Engineer: A tyrosine lies on a strand at this site, among acidic and basic neighbours and near a helix bearing isoleucines. The target is the ClpXP protease specificity-enhancing factor from Betaproteobacteria, and the binder is an antibody Fv, numbered sequentially along each chain.

Target: MDKKKPYLIKAIYDWCLNENTTPFLTVRLNGKSVVPIQFINEAEITLNISASATNGLSFNENDISFKARFNGIEEYLSIDYIEITAIFSKEDGDGLLFEVNTNNESSKQNSYKNSHLKVIK

Starting design: VH: EVQLVESGGGLVQPGGSLRLSCAASGFDDDINVYHWVRQAPGKGLEWVASIIVRGDDTYYADSVKGRFTISADTSKNTAYLQMNSLRAEDTAVYYCARAVRLYGQLLIAYWGQGTLVTVSS VL: DIQMTQSPSSLSASVGDRVTITCRASQSIDIGLAWYQQKPGKAPKLLIYSAKKLQSGVPSRFSGSRSGTDFTLTISSLQPEDFATYYCQQSYSQSSYTFGQGTKVEIK

The two are predicted to dock like this:
């Protein structure tokens, strides 16, 4: 994993809070994140990680963790940074894209080579 | 090599209290999910309580809500079950268990050997 | 709450028999079902998760299947070490972990 990626995600998250916009994540699921079982077979999901949509949001060393409600049930989620494909403002559409290497289980050092920064406009 | 060791079981009178401990060793996951599951003599498995330590999230079976409290001490790698207002129907072997992450789920996978709690006059 | 109804409560079988155990959920749990094996005096052991996925180290004679809210554990050719009690458990909700009442598999 690119070691800068968690810092960049936190930066966009904080920017969203400062602008009173809604931070959204897109996540390409490949078994590293913990999600509600109804999403396990989705190739990609989009999550609202704003304070109003989450409980106990935390940026950890390897993941973002929080609780959120799905179909009336509160669920614990752990989103591995390696599976995050974007963070952006719902209202503005601005943020960062990250390329996810589908075979990056082969090298821990590939973070420099496989992460690309793109601005969504 | 992972281990879960329960302790604190014994004989107690109805209305009494007892504290169970579950010492964990060899685990290197950062979410730390513990469960207590009990089994009355000759009966099936009954889930009692769970804690997601990193989120300080606790869950209880209806049969024990208000009487039992699950907690953990991360510095000691130990989970606890405080049992108050004990009843005869609480008599069981109490297993401590830990979750593993498998295909995006937190599943009960590691179990201790259990500690017997007998509630009798 | 999600209730798990397991059948039969017990069965007798011989080595080499095909054994089938069923579990019905009271509501949709998607694929969120696990199977556990428990031998007398021992802690349970995870066999199958996500309805059909075999846990590492579990023999291939064990298999799981799903049809809607009905789930099945099958042992294709029963071995002496398979005489045990089997439990299903819903893994759909993180806020409760309901077990079926168990199926005891005994020597005929």
């Amino acid at each position: 994993m690119d070691k800068k990626k968690p810092y960049l995600i936190k930066a966009i998250y904080d920017w969203c809070l400062n602008e009173n916009t809604t931070p959204f994540l897109t996540v390409r699921l490949n078994g590293k994140s913990v999600v509600p079982i109804q999403f396990i077979n989705e190739a990609e999901i989009t999550l609202n990680i704003s304070a109003s949509a989450t409980n106990g949001l935390s940026f950890n060393e390897n993941d973002i963790s929080f609780k959120a409600r799905f179909n009336g049930i509160e669920e614990y989620l752990s989103i591995d940074y390696i599976e995050i494909t974007a963070i952006f403002s719902k209202e503005d559409g601005d943020g960062l894209l990250f390329e996810v290497n589908t075979n990056n289980e082969s090298s821990k050092q590939n973070s420099y080579k496989n992460s690309h920064l793109k601005v969504i406009k | 090599e992972v281990q879960l060791v329960e302790s604190g079981g014994g004989l107690v009178q109805p209305g009494g209290s007892l504290r169970l401990s579950c010492a964990a060793s060899g685990f290197d996951d950062d979410i730390n999910v513990y469960h207590w599951v009990r089994q009355a003599p000759g009966k099936g498995l009954e889930w009692v309580a769970s804690i997601i330590v990193r989120g300080d999230d606790t869950y209880y079976a209806d049969s024990v809500k208000g009487r039992f409290t699950i907690s953990a001490d991360t510095s000691k790698n130990t989970a606890y079950l405080q049992m108050n207002s004990l009843r005869a129907e609480d008599t069981a072997v109490y297993y401590c268990a830990r979750a593993v992450r498998l295909y995006g789920q937190l599943l009960i996978a590691y179990w201790g050997q259990g500690t017997l709690v007998t509630v009798s006059s | 709450d999600i209730q798990m109804t397991q059948s039969p409560s017990s069965l007798s079988a011989s080595v080499g028999d095909r054994v089938t155990i069923t579990c019905r959920a009271s509501q949709s749990i998607d694929i969120g079902l696990a199977w556990y094996q428990q031998k007398p005096g021992k802690a349970p052991k995870l066999l199958i998760y996500s309805a059909k996925k075999l846990q590492s180290g579990v023999p291939s004679r064990f298999s799981g299947s799903r049809s809607g809210t009905d789930f099945t554990l099958t042992i294709s050719s029963l071995q002496p070490e398979d005489f045990a009690t089997y439990y299903c458990q819903q893994s759909y909700s993180q806020s409760s972990y309901t077990f079926g009442q168990g199926t005891k598999v005994e020597i005929k």

Analyst: Every structure and binding outcome here is a computed prediction, with nothing measured. Each candidate is compared with the parent, the best design so far.

Engineer: Heavy-chain I31, in CDR-H1, rests against that tyrosine, target Y76. Does I31A improve the fit?

Analyst: No, predicted binding worsens. Alanine only grazes Y76. Heavy-chain L106 now reaches that ring and heavy-chain R101 hydrogen-bonds to target S78, but these apparently cannot replace isoleucine's nonpolar bulk.

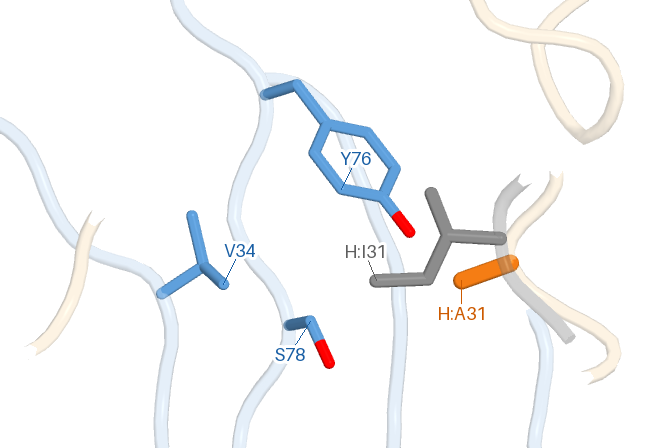
Heavy-chain I31A is shown near target V34, Y76 and S78, with the old side chain gray, the new one orange and target residues blue. Throughout, dashed lines are the polar contacts of just the one model drawn; only those that persist from model to model count as bonds in the text.

Engineer: Heavy-chain I31 touches target Y76, while heavy-chain R54 and D57 form salt bridges with target D63 and K67. Heavy-chain G104 bonds backbone to backbone with target V35. Do I31L, R54E, D57T and G104I make a better binder?

Analyst: No, a far worse one is predicted, with no reliable placement on the target. Removing both salt bridges and crowding the glycine position could each contribute.

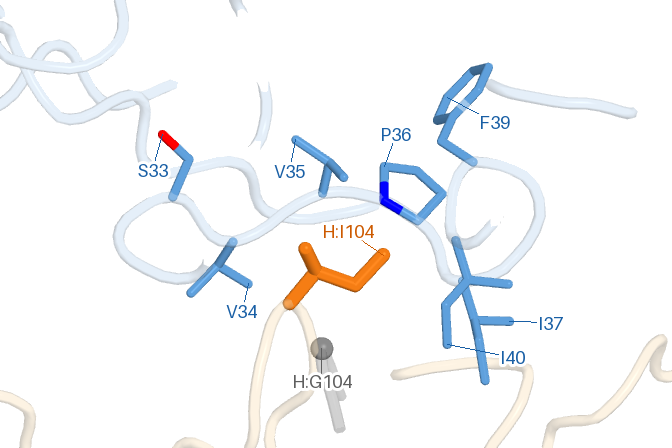
Heavy-chain G104I is shown beside target V34, V35, I37 and I40.

Engineer: Light-chain D30, in CDR-L1, brushes target I37 and Q38. Does D30S reduce affinity?

Analyst: Yes, predicted affinity decreases. Serine brushes the same two residues, so the contacts leave this unexplained.

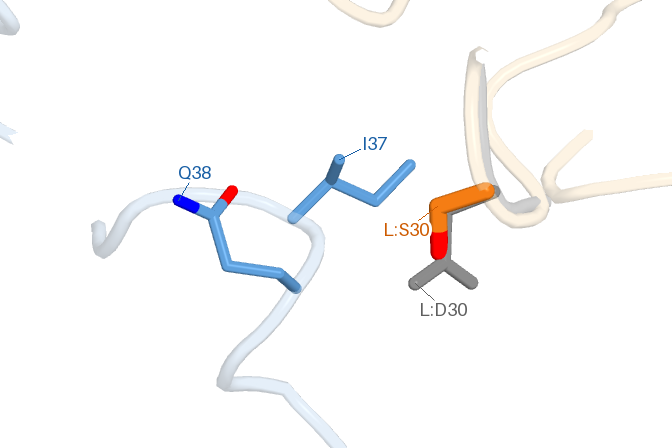
Light-chain D30S is shown with target I37 and Q38.

Engineer: Light-chain G32 grazes target I37, and light-chain Y92 lies against target I37 and I73. Would you expect G32Y with Y92W to bind less well?

Analyst: Yes, much weaker binding is expected, and the complex becomes uncertain. Two enlarged side chains may overcrowd the space around I37.

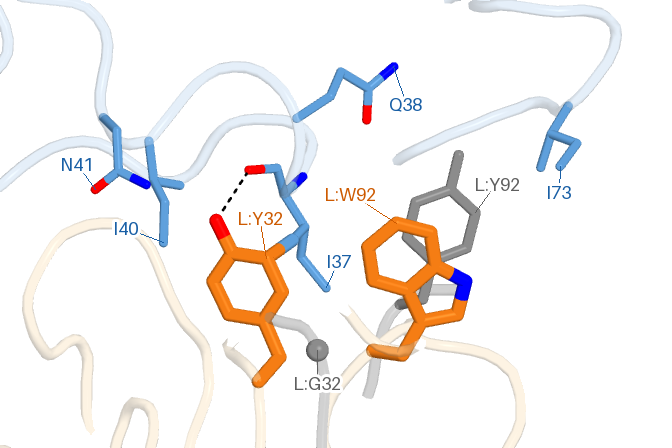
Light-chain Y92W and G32Y are shown near target I37, I40 and I73.

Engineer: In CDR-H3, heavy-chain R101 touches target K32 and V34 and hydrogen-bonds to the K32 backbone. Heavy-chain L106 also meets V34. True or false: R101D with L106K strengthens binding.

Analyst: False; predicted binding gets much weaker, with no dependable pose. Aspartate cannot donate arginine's hydrogen bond, and lysine brings charge to a nonpolar contact. Either could be responsible.

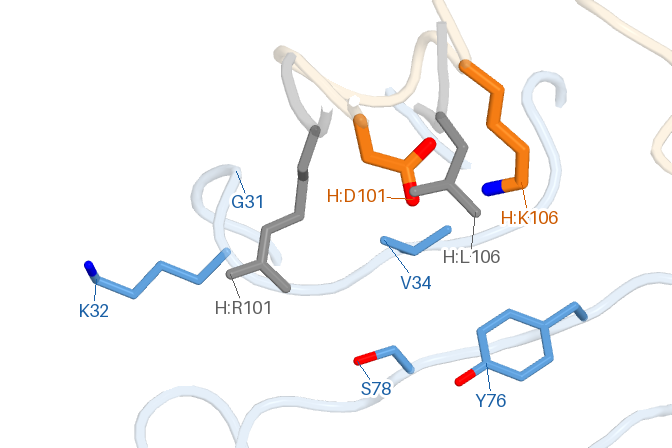
Heavy-chain R101D and L106K are overlaid on the parent's pose near target K32 and V34.

Engineer: Consider heavy-chain D57T, Y103K and G104Y with light-chain G32L. The old residues respectively pair with target K67, skim target G31 and I40, bond to target V35 and graze target I37. Tighter or looser?

Analyst: Far looser, by prediction, and no convincing complex emerges. Both glycines gain bulk, so crowding is plausible, though four swaps obscure the cause.

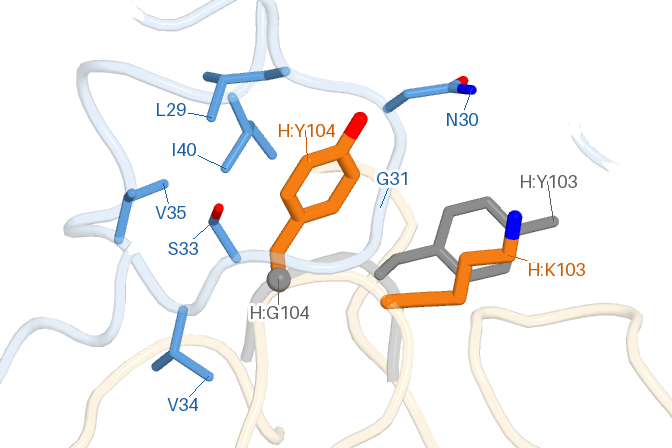
Heavy-chain G104Y and Y103K are shown near target L29, G31, V35 and I40.

Engineer: Heavy-chain R54, in CDR-H2, touches target N60, pairs with target D63 and hydrogen-bonds to target Y76. Does R54L alone improve complementarity?

Analyst: No, predicted binding worsens sharply, and the pose is no longer credible. Leucine can supply neither the salt bridge nor the hydrogen bond, suggesting that arginine's charged tip anchors this loop.

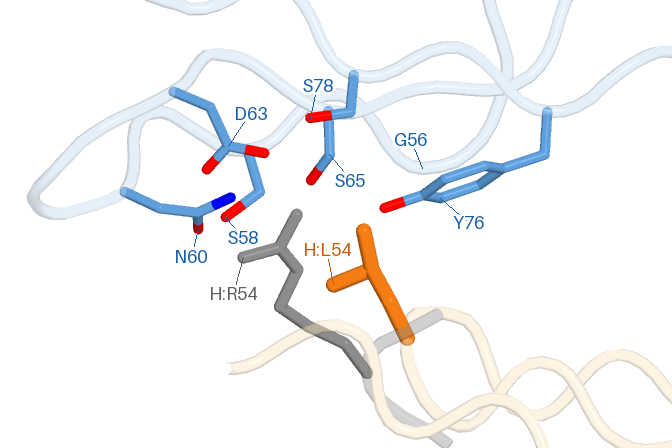
Heavy-chain R54L is shown with target N60, D63 and Y76.

Engineer: Light-chain D30 brushes target I37 and Q38, and light-chain S93, in CDR-L3, brushes target I73 and E75. Do D30N and S93R make a better binder?

Analyst: Yes, they are predicted to, and this becomes the parent. Asparagine only skims Q38, while arginine settles against I73. Its long nonpolar stem may cover that isoleucine better than serine does, but neither swap is isolated.

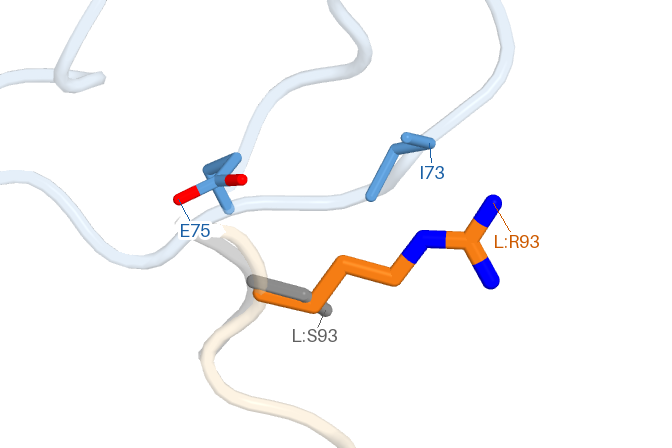
Light-chain S93R is shown beside target I73 and E75.

Engineer: Heavy-chain D57 lies against target K67 and forms a salt bridge with it. Does D57L reduce affinity?

Analyst: No, predicted affinity increases, giving a new parent. Leucine nestles against target K67, E75 and Y76. Heavy-chain G55 gains a hydrogen bond to K67, and heavy-chain Y59 and G104 gain bonds to the backbones of target E74 and G31. Heavy-chain D30 also no longer sits close to the like-charged target D63. Exposed salt bridges often contribute little, and covering the ring and neighbouring side-chain stems probably pays more.

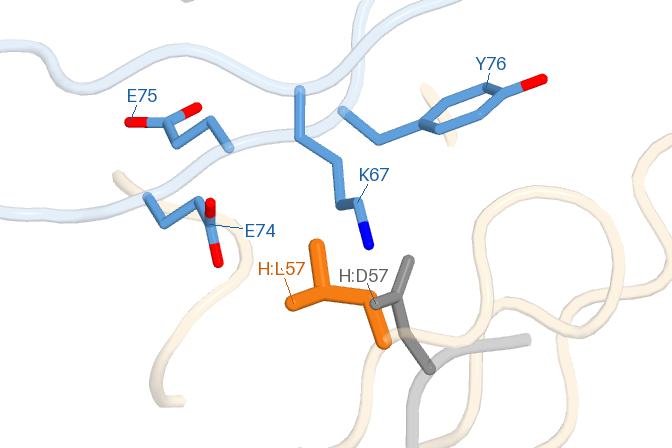
Heavy-chain D57L is shown among target K67, E74, E75 and Y76.

Engineer: Heavy-chain G104 now bonds to the target G31 backbone, and light-chain N30 skims target I37, Q38 and N41. Would you expect G104N with N30S to bind less well?

Analyst: No, comparable binding is expected, so the parent stays. The new asparagine touches target L29 and I40 and bonds to the backbones of target G31, S33 and V35. However, heavy-chain Q105 loses its bond to V35, and the serine no longer reaches Q38. Gains and losses may cancel.

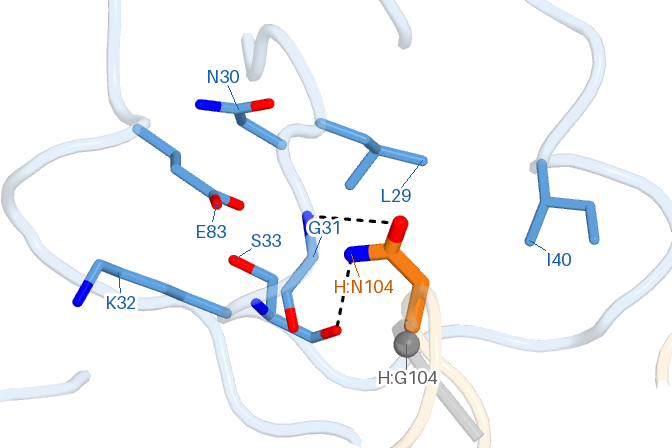
Heavy-chain G104N is shown with target L29, G31, S33 and I40.

Engineer: Heavy-chain R54 pairs with target D63, and heavy-chain Y59 bonds to the target E74 backbone. Light-chain N30 and G32 both skim target I37. True or false: heavy-chain R54E and Y59E with light-chain N30T and G32T strengthen binding.

Analyst: False; predicted binding gets much weaker. Heavy-chain E54 touches target Y76 but loses the salt bridge, heavy-chain E59 makes no lasting contact, and heavy-chain L57 leaves Y76. Light-chain T32 does meet I37, which T30 still grazes. Two added acids facing an acidic stretch are a likely liability.

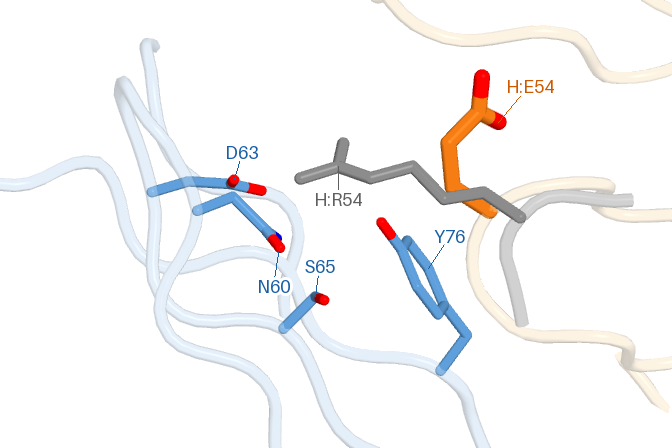
Heavy-chain R54E is shown near target N60, D63 and Y76.

Engineer: Heavy-chain R101 touches target V34 and bonds to the target K32 backbone, while heavy-chain G104 bonds to target G31. Light-chain S91 grazes target I37, and light-chain R93 rests on target I73. With R101K, G104A, S91Y and R93T, is binding tighter or looser?

Analyst: Tighter, by prediction, and all four carry forward. Lysine keeps the backbone bond and touches both K32 and V34. Alanine meets target L29 and bonds through its backbone to target V35. Threonine stays on I73, while the new tyrosine makes no stable contact. Heavy-chain Y103 also settles on target I40, and light-chain Q94 gains a bond to target E75. A snugger CDR-H3 may explain the gain, though no single swap can claim it.

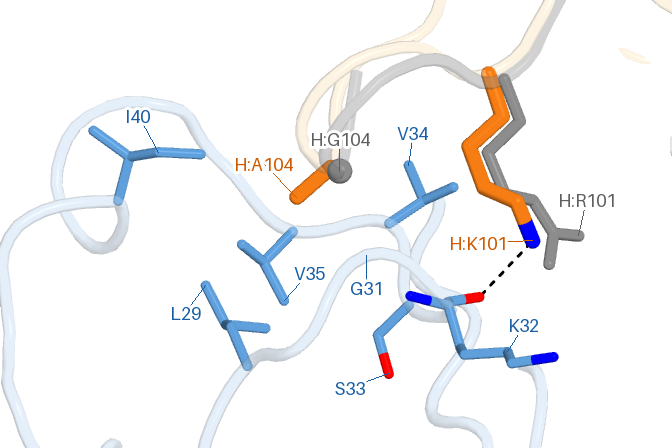
Heavy-chain R101K and G104A are shown with target L29, K32, V34 and V35.

Engineer: Heavy-chain Y59 bonds to the target E74 backbone. Light-chain N30 touches target I37, light-chain Q94 bonds to target E75 and Y76, and light-chain S95 grazes target I73. Do Y59R, N30M, Q94H and S95Y improve the fit?

Analyst: No, predicted binding worsens greatly. Histidine still bonds to E75 and Y76, methionine reaches I37 and target Q38, and the new tyrosine only skims I73. But arginine loses the E74 bond, and heavy-chain L57 slips off E75 and Y76. Disturbed CDR-H2 packing may outweigh the additions.

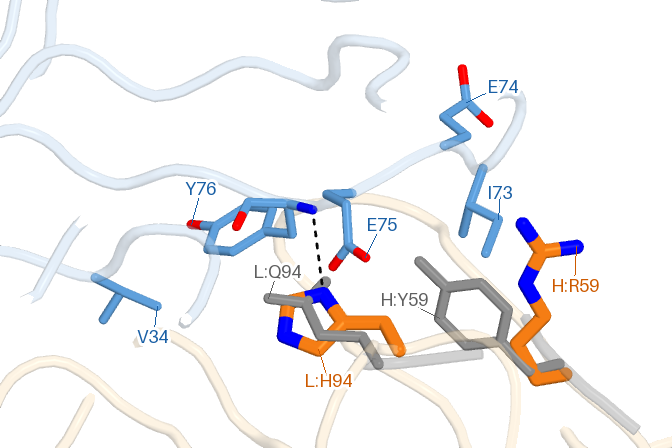
Light-chain Q94H and heavy-chain Y59R are shown near target E74, E75 and Y76.

Engineer: Heavy-chain L57 covers target K67 and E74 through Y76, heavy-chain Y59 bonds to E74, and heavy-chain A104 meets target L29 and V35. Light-chain S95 grazes target I73. Do L57K, Y59N, A104I and S95R make a better binder?

Analyst: No, a far worse one is predicted, without a trustworthy pose. Lysine might be repelled by K67, or isoleucine might crowd the target's loop.

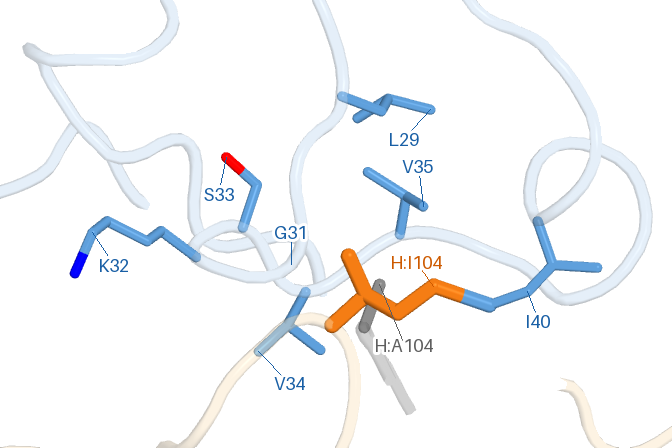
Heavy-chain A104I is shown beside target L29, G31, S33 and V35.

Engineer: Heavy-chain R54 bonds to target D63 and Y76, heavy-chain G55 to target K67, and heavy-chain A104 to target V35. Light-chain G32 grazes target I37. Do R54S, G55Y, A104S and G32W reduce affinity?

Analyst: Yes, predicted affinity falls steeply, and the binder has no well-defined position. Losing the arginine could suffice, judging by R54L, and large rings replacing two glycines may add clashes.

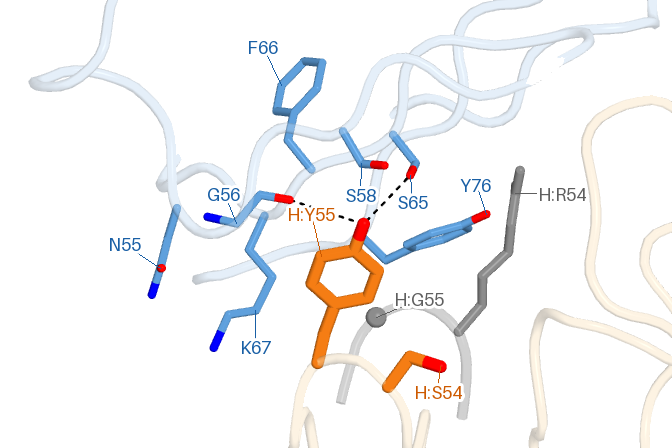
Heavy-chain G55Y and R54S are shown near target S65, K67 and Y76.

Engineer: Which design comes out best overall?

Analyst: The one carrying heavy-chain D57L, R101K and G104A with light-chain D30N, S91Y and S93T. It is predicted to bind far better than the start, with a confidently modelled interface.

Final design: VH: EVQLVESGGGLVQPGGSLRLSCAASGFDDDINVYHWVRQAPGKGLEWVASIIVRGDLTYYADSVKGRFTISADTSKNTAYLQMNSLRAEDTAVYYCARAVKLYAQLLIAYWGQGTLVTVSS VL: DIQMTQSPSSLSASVGDRVTITCRASQSINIGLAWYQQKPGKAPKLLIYSAKKLQSGVPSRFSGSRSGTDFTLTISSLQPEDFATYYCQQYYTQSSYTFGQGTKVEIK

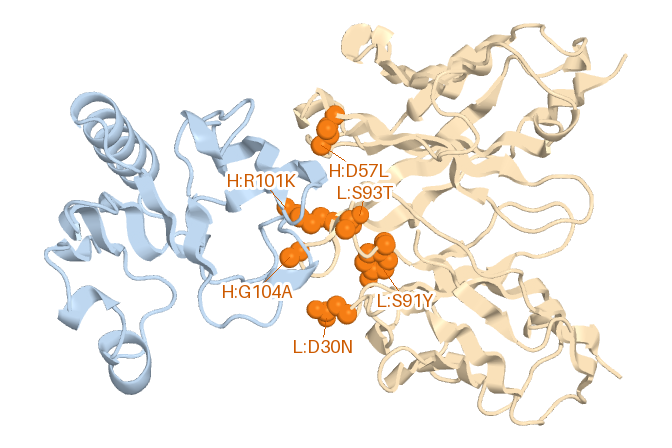
The final complex is shown with the target pale blue, the binder pale orange and side chains differing from the start as orange spheres.

Engineer: So what does this target want from a binder?

Analyst: The predictions favor surrounding target Y76 with nonpolar side chains, namely heavy-chain I31, I52 and L57, while heavy-chain R54 bonds to it and pairs with target D63. Heavy-chain Y59 and light-chain Q94 add hydrogen bonds along the same strand.

At the target loop from L29 to V35, the favored design has a long basic residue at heavy-chain 101, alanine at 104 and leucine at 106. Target I37, I40 and I73 are covered by nonpolar surface from light-chain I31, Y92 and T93 and heavy-chain Y103.

The clearest things to avoid are replacing heavy-chain R54 and trimming heavy-chain I31. Less certainly, since these swaps come only in combination, the predictions disfavor replacing heavy-chain Y59, enlarging light-chain G32, and placing isoleucine or tyrosine at heavy-chain 104.